# Side-chain edits in a minibinder against an actinomycete tail assembly chaperone

A protein surface rich in carboxylates is well solvated, and a binder that covers it must compensate for the water it displaces. The site considered here, on a tail assembly chaperone from Actinomycetes, posed this problem: its helices and connecting loop carried aspartates and glutamates interspersed with small side chains and a lysine. All structures and binding effects described here were computed, and none was measured.

Target sequence: MSDNRFRVHVGGDLSGNVVVGANNTVTNAPVRLTAGEADDLAALFARLRAQLGAEDDAARAKVDDLEEAITDGEPDLATMESVRNWFGRRMPRLAASVSELILNPVVTKLVGAAGAGLAAEFTRRFGG

Starting 65-residue minibinder: PSAEEFLRQIAVIRSGVERYPDKMRAEWRELKARFEREKGQLSKADVKRVSVALRELRQPIVAAS

This is the structural model for those sequences.
């Protein structure tokens, strides 16, 4: 339903970060990504999914989990770590790609916007 | 639809996660989609209760699969 050709003008928050009016009651977790940042994040997930074959349904589900953990409200660090660990065990050829996605500047921006406590925890779990 | 119906389904999903993780994941996704379609029929307090309960299923489901 959301694919109504407005993608032509990548000039707003396209990846679910659209704020509509002052009475936006959809979520209490506003996300402020530029159109370029939203596109960068979407491209990271697309590139990761492109490395999956027809028989990689479990990995695809984990990428879906990762995307939801990052973008649906406040970043869910425990889930992000579970997904990273799953790829390290079950599909190590993609483990570096998953870690790089988690450490991408757009993701760290989302974590930082959620607060200093979450940012410190993010660094502890993923920053080495 | 009622919050109690959603919460009952959430409890069923939670109880099956370790034994049937792929099936419970599919049920969880479907229940989330149904909740988004129907939450306008629930009070604000009930929307919050169900939203929290649905979100709390993510980690067990992801960890089990």
């Amino acid at each position: 339903m959301s694919d109504n050709r407005f993608r032509v003008h990548v000039g707003g928050d396209l990846s679910g970060n659209v704020v509509v009016g002052a009475n936006n009651t959809v979520t209490n977790a506003p996300v402020r990504l530029t159109a370029g940042e939203a596109d960068d994040l979407a491209a990271l997930f697309a590139r990761l999914r492109a490395q999956l074959g027809a028989e990689d349904d479990a990995a695809r589900a984990k990428v879906d989990d990762l995307e939801e953990a990052i973008t649906d409200g406040e970043p869910d660090l425990a889930t992000m770590e579970s997904v990273r660990n799953w790829f390290g065990r079950r599909m190590p050829r993609l483990a570096a790609s998953v870690s790089e996605l988690i450490l991408n500047p757009v993701v760290t921006k989302l974590v930082g916007a959620a607060g200093a406590g979450l940012a410190a925890e993010f660094t502890r779990r993923f920053g080495g | 639809p009622s919050a109690e119906e959603f919460l009952r389904q959430i409890a069923v999903i939670r109880s099956g996660v370790e034994r049937y993780p792929d099936k419970m994941r599919a049920e969880w996704r479907e229940l989330k989609a149904r909740f988004e379609r129907e939450k306008g029929q629930l009070s604000k307090a009930d929307v919050k209760r169900v939203s929290v309960a649905l979100r709390e299923l993510r980690q067990p489901i992801v960890a089990a699969s």

In the starting model, binder helix 2 formed salt bridges from R25 to target D65 and from K32 to target E68. On binder helix 3, R58 paired with target E68, D72 and D76, Q59 hydrogen-bonded to target T79 and S82, and V62 rested against target D65 and T79. Each variant was built from, and compared with, the best design up to that point, termed the baseline.

## The periphery of the interface

E30R in binder helix 2 was expected to leave affinity for the target about the same. Neither side chain made a lasting target contact, which may explain why a charge reversal mattered so little. The edit was not kept.

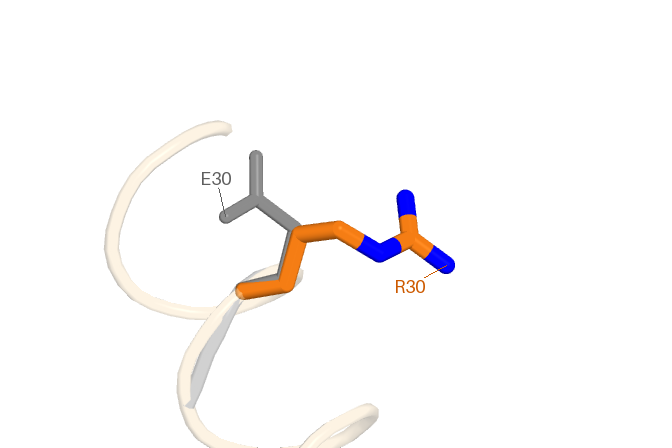
E30R, with the old binder laid onto the new pose and the old side chain gray and the new orange; target residues, blue in close-ups, are too distant to be drawn. The close-ups each come from a single predicted structure, whose polar contacts are dashed; the description keeps to bonds found in a majority of the models.

The interaction made by the D22N and S51K variant gained predicted strength over the baseline. Neither binder position, in helices 2 and 3 respectively, engaged the target steadily before or after, although the pose shifted. Removing a carboxylate and adding an amine may have suited the acidic site at long range, but the contributions were not separated. Both edits were carried forward.

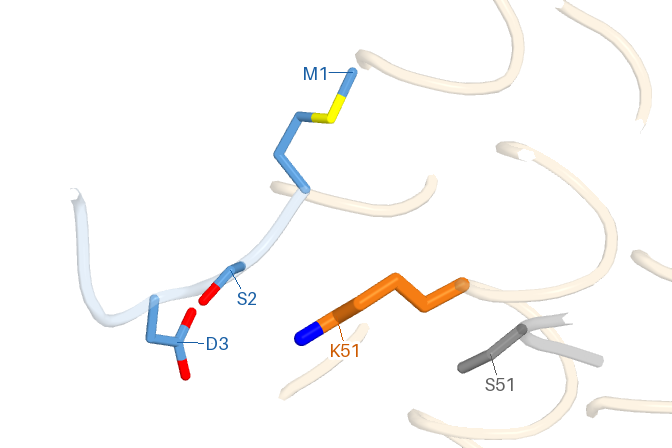
Binder S51K with target M1, S2 and D3.

## The C-terminal end and helix 2

According to the model, V62I in binder helix 3 likely diminished binding greatly. The valine had lain against target D65 and T79, with its backbone hydrogen-bonded to target K62, whereas the isoleucine variant could not be placed reliably. Isoleucine is only a methylene larger, which suggested a closely fitted space. Valine was retained.

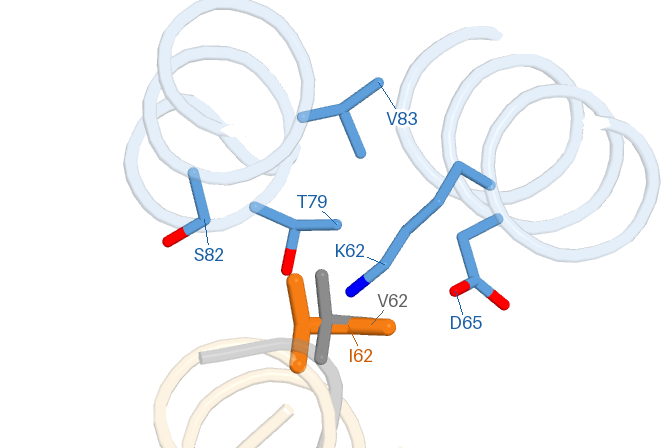
Binder V62I laid onto the earlier pose, with target K62, D65, T79, S82 and V83.

E36K in binder helix 2 was expected to lower affinity. The glutamate had no regular partner on the target, yet with lysine the binding geometry became uncertain. The contacts did not explain this loss, which indicated that added positive charge was not helpful everywhere. The baseline stood.

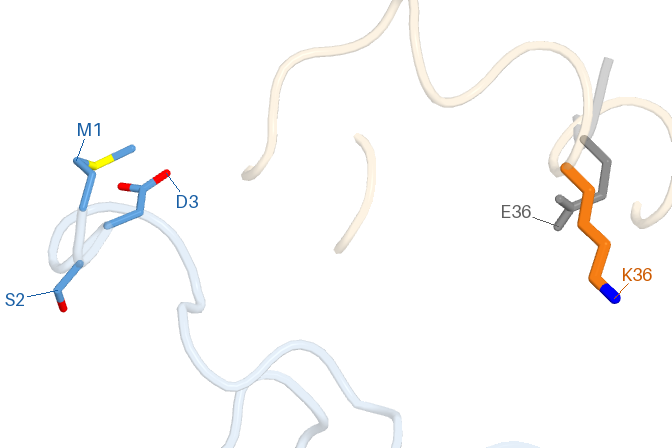
Binder E36K with target M1, S2 and D3.

The modelled interaction of the K39R and S65G variant lost strength against the baseline. Binder position 39, in helix 2, lacked a persistent contact with either side chain. At the binder's C terminus, the hydrogen bond from S65 to target K62 gave way to one from the glycine backbone to target W86. That exchange, or glycine's flexibility, may have been costly, though neither edit was tested alone. Both were dropped.

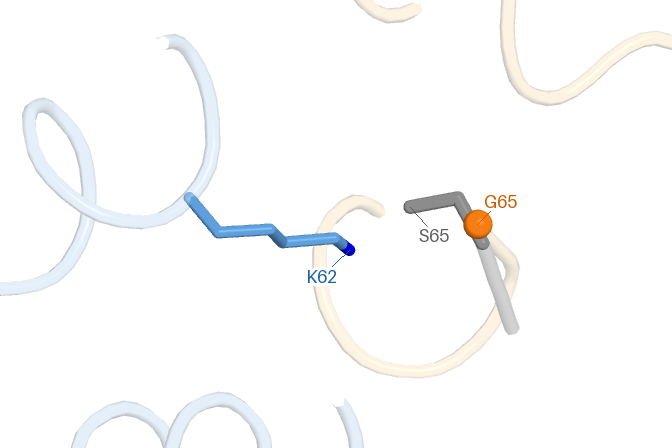
Binder S65G with target K62.

The model indicated that E36V with V62I likely weakened binding by a wide margin. Binder E36 had held no steady contact, while V62 had engaged target K62, D65 and T79; the variant had no well-defined placement. Because V62I alone had produced a large loss, the effect of E36V could not be read. Neither edit was kept.

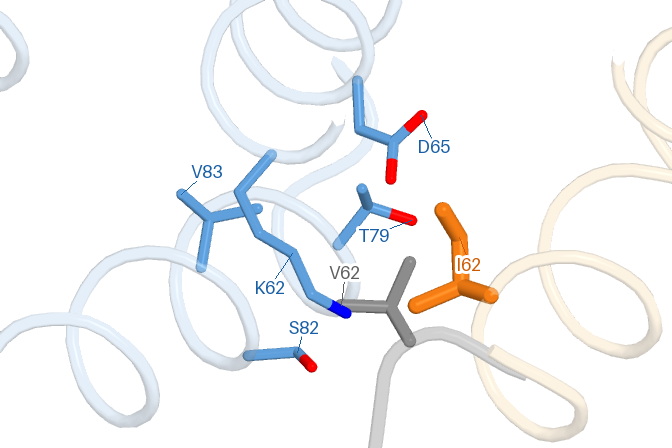
Binder V62I in the double variant, with target K62, D65, T79, S82 and V83.

## The acidic cluster and its flanks

R58K with A63V, both in binder helix 3, was expected to lower affinity sharply. R58 had lain along target E68, A69 and T79 and formed salt bridges with E68, D72 and D76, while binder A63 only grazed target S82. No dependable complex emerged for the variant. Lysine probably could not span the carboxylates as the broad guanidinium group had, although the bulkier valine may also have interfered. Both edits were discarded.

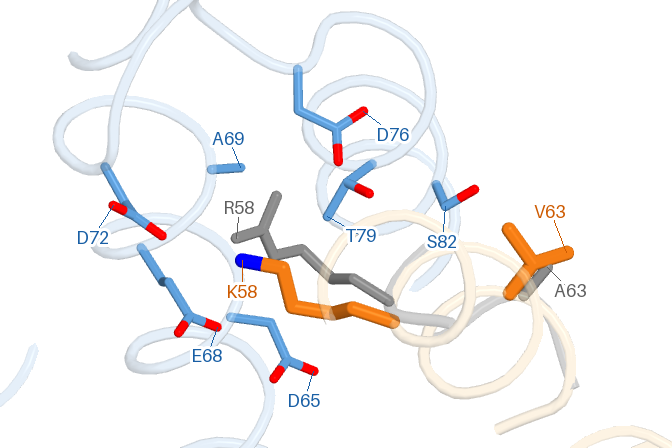
Binder R58K and A63V laid onto the earlier pose, with target residues including E68, D72, D76 and S82.

The interaction made by the E36I variant lost much of its computed strength. Although binder E36 had no stable target contact, isoleucine left the pose unresolved. The glutamate may have supported the binder's own helix or charge balance, an inference consistent with E36K as well. E36 remained.

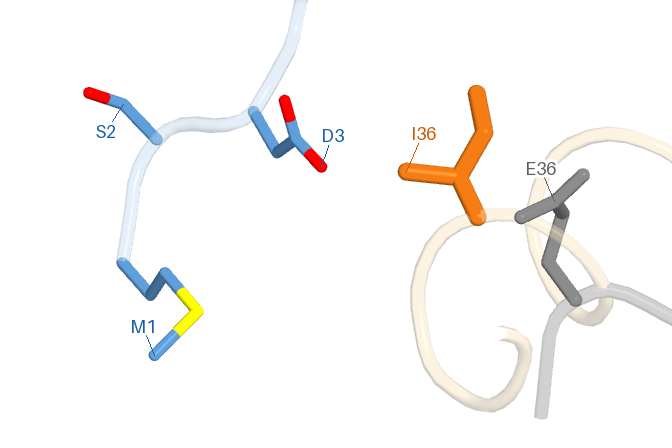
Binder E36I with target M1, S2 and D3.

In the model, E36Y with K51M likely diminished binding severely. Neither original binder residue had touched the target consistently, and the variant could not be positioned with confidence. It replaced both the sensitive glutamate and a lysine from the earlier favorable pair, so either edit could have been responsible. The baseline was unchanged.

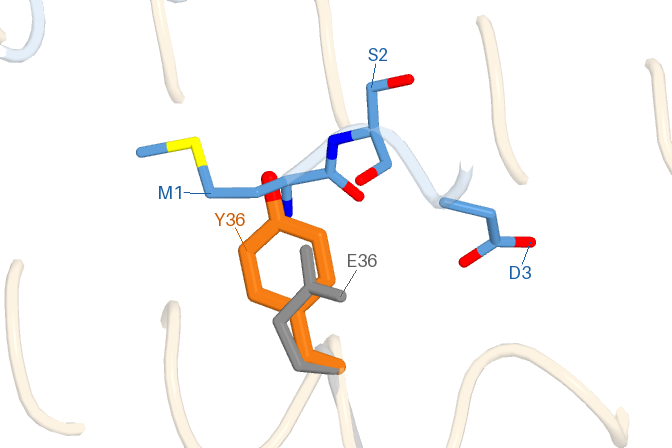
Binder E36Y laid onto the earlier pose, with target M1, S2 and D3.

## The target-facing side of helix 2

W28R in the binder was expected to raise affinity. The tryptophan had merely brushed target D65 and E68, whereas the arginine formed a salt bridge with E68. The pose shifted, and binder K32 exchanged its salt bridge to target E68 for one to D72. A flexible cation appeared to suit this acidic patch better than a large aromatic ring. The edit entered the baseline.

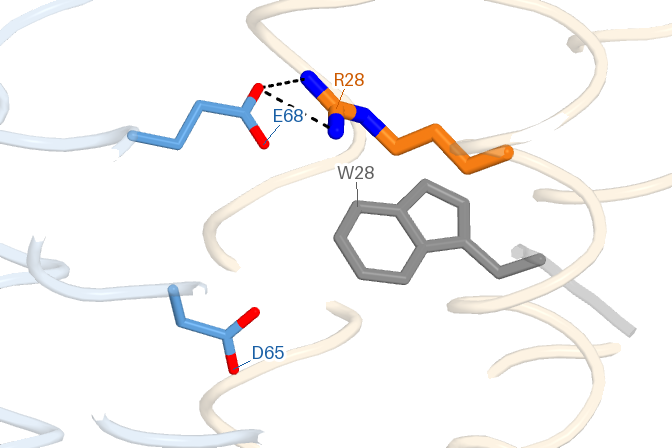
Binder W28R with target D65 and E68.

The predicted interaction of the R25A and R55G variant was far weaker than that of the baseline. Binder R25 had leaned on target A61 and paired with D65, despite the like charge of target K62 nearby; R55, in binder helix 3, had only skimmed target E74. The variant had no reliable docking position. Loss of the salt bridge was a plausible cause, but glycine could also have destabilized helix 3. Both arginines were retained.

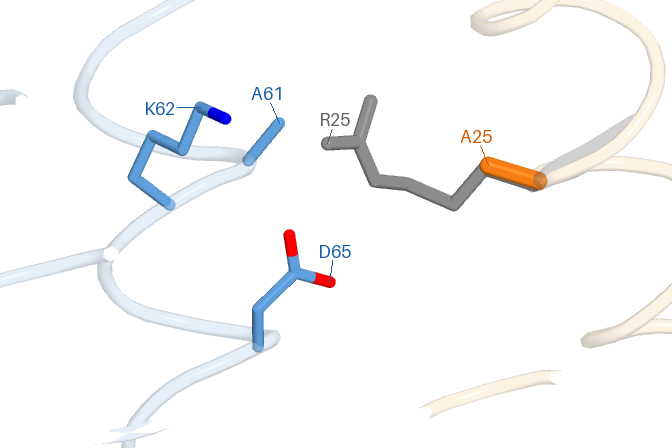
Binder R25A laid onto the earlier pose, with target A61, K62 and D65.

By the model's account, R19A with R29K likely enhanced binding. Binder position 19, in helix 1, made no sustained contact in either form. In helix 2, the marginal contact of R29 with target D64 and D65 disappeared with lysine, and the pose moved. These contacts did not account for the gain, which came despite a drop in net positive charge. Both edits were carried forward.

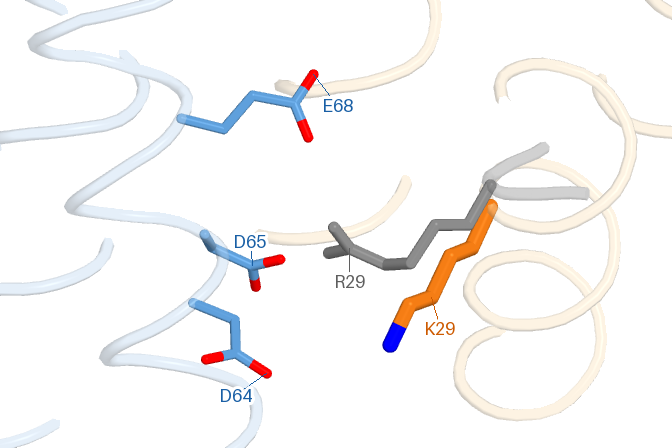
Binder R29K with target D64, D65 and E68.

## Around the target's acidic loop

P60A in binder helix 3 was expected to increase affinity. Neither residue contacted the target steadily, but the pose shifted: binder R55 settled against target D76, and binder Q59 traded its hydrogen bonds to target T79 for one to D76. Binder R58 lost its salt bridge to target D72, and binder E36 came near that like charge. Proline lacks the amide hydrogen needed for regular helical bonding, so alanine may have let the helix seat better overall. The edit was kept.

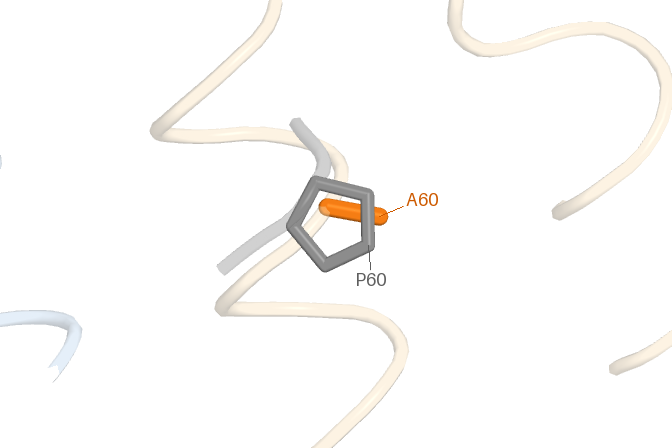
Binder P60A, with no target residue near enough to be drawn.

The interaction made by the K32Y and K39V variant fell far below the baseline in predicted strength. Binder K32 had lain across target E68 and paired with D72, while binder K39 had no regular partner. The variant's placement was uncertain. Tyrosine's inability to form the salt bridge offered the simplest explanation, although valine, a poor helix former, may have contributed. Neither edit was adopted.

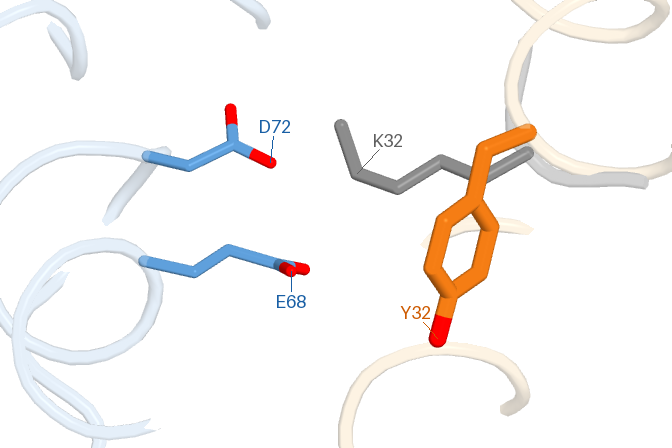
Binder K32Y laid onto the earlier pose, with target E68 and D72.

The model suggested that R58Y likely reduced binding greatly. Binder R58 had fitted against target E68, D76 and T79, with salt bridges to E68 and D76, and tyrosine yielded no trustworthy pose. This single edit isolated the importance of position 58, where a rigid, neutral ring presumably left the carboxylates uncompensated. Arginine stayed.

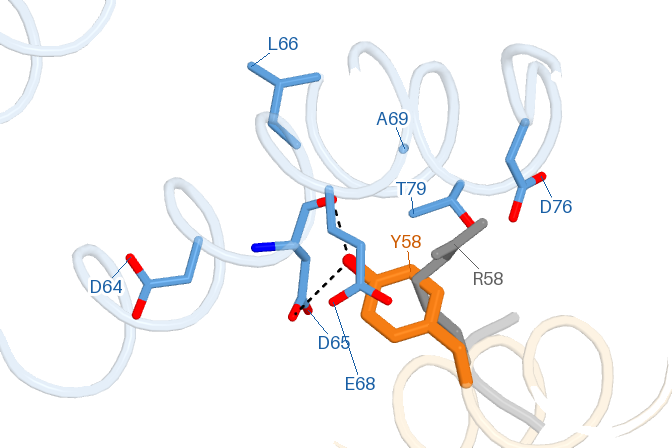
Binder R58Y with target residues including D65, E68, A69, D76 and T79.

K32R in the binder was expected to leave affinity essentially intact. In a shifted pose, the arginine still lay against target E68 and paired with D72, and it added a salt bridge to E68. The extra pairing brought no evident benefit, suggesting that either cation sufficed. The baseline kept its lysine.

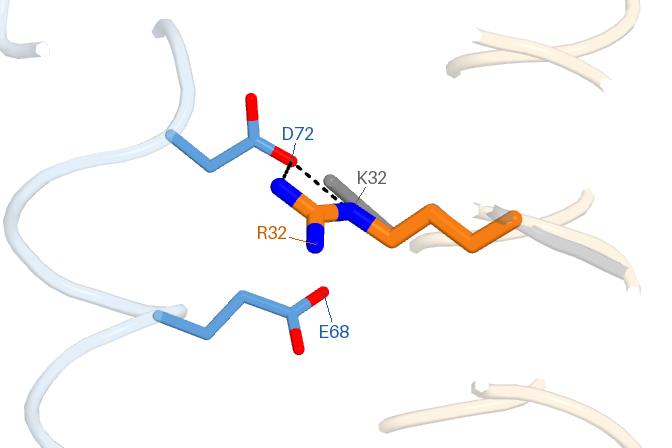
K32R, with the old binder laid onto the new pose, beside target E68 and D72.

## The interface as a whole

The best design carried R19A, D22N, W28R, R29K, S51K and P60A. It was predicted to bind far better than the starting design, and its interface was modelled with confidence.

Final sequence: PSAEEFLRQIAVIRSGVEAYPNKMRAERKELKARFEREKGQLSKADVKRVKVALRELRQAIVAAS

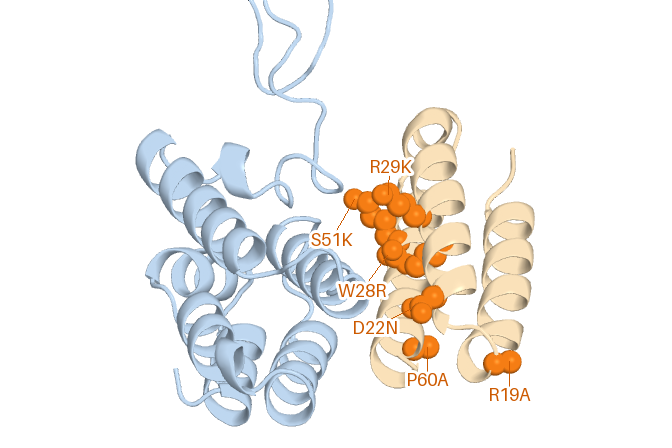
The final complex, with the target pale blue, the binder pale orange and side chains that differ from the start as orange spheres.

The predictions favored long, positively charged side chains placed directly opposite the target's carboxylates. On binder helix 2, R25 met target D65, R28 met E68, and K32 met D72. On binder helix 3, R58 bridged target E68 and D76, R55 paired with target E74 and hydrogen-bonded to the loop backbone, and Q59 hydrogen-bonded to target D76. Single edits supported arginine at binder positions 28 and 58 and either lysine or arginine at 32, whereas R25 and R55 were tested only together.

Toward the binder's C terminus, the predictions favored alanine over proline at 60, the compact valine at 62 and, less certainly, a serine at 65 to hydrogen-bond with target K62. They argued against isoleucine at binder position 62, aromatic rings in place of the salt-bridging cations, and replacement of binder E36, even though it made no favorable target contact. Where a positive charge sat appeared to matter more than how much the binder carried overall.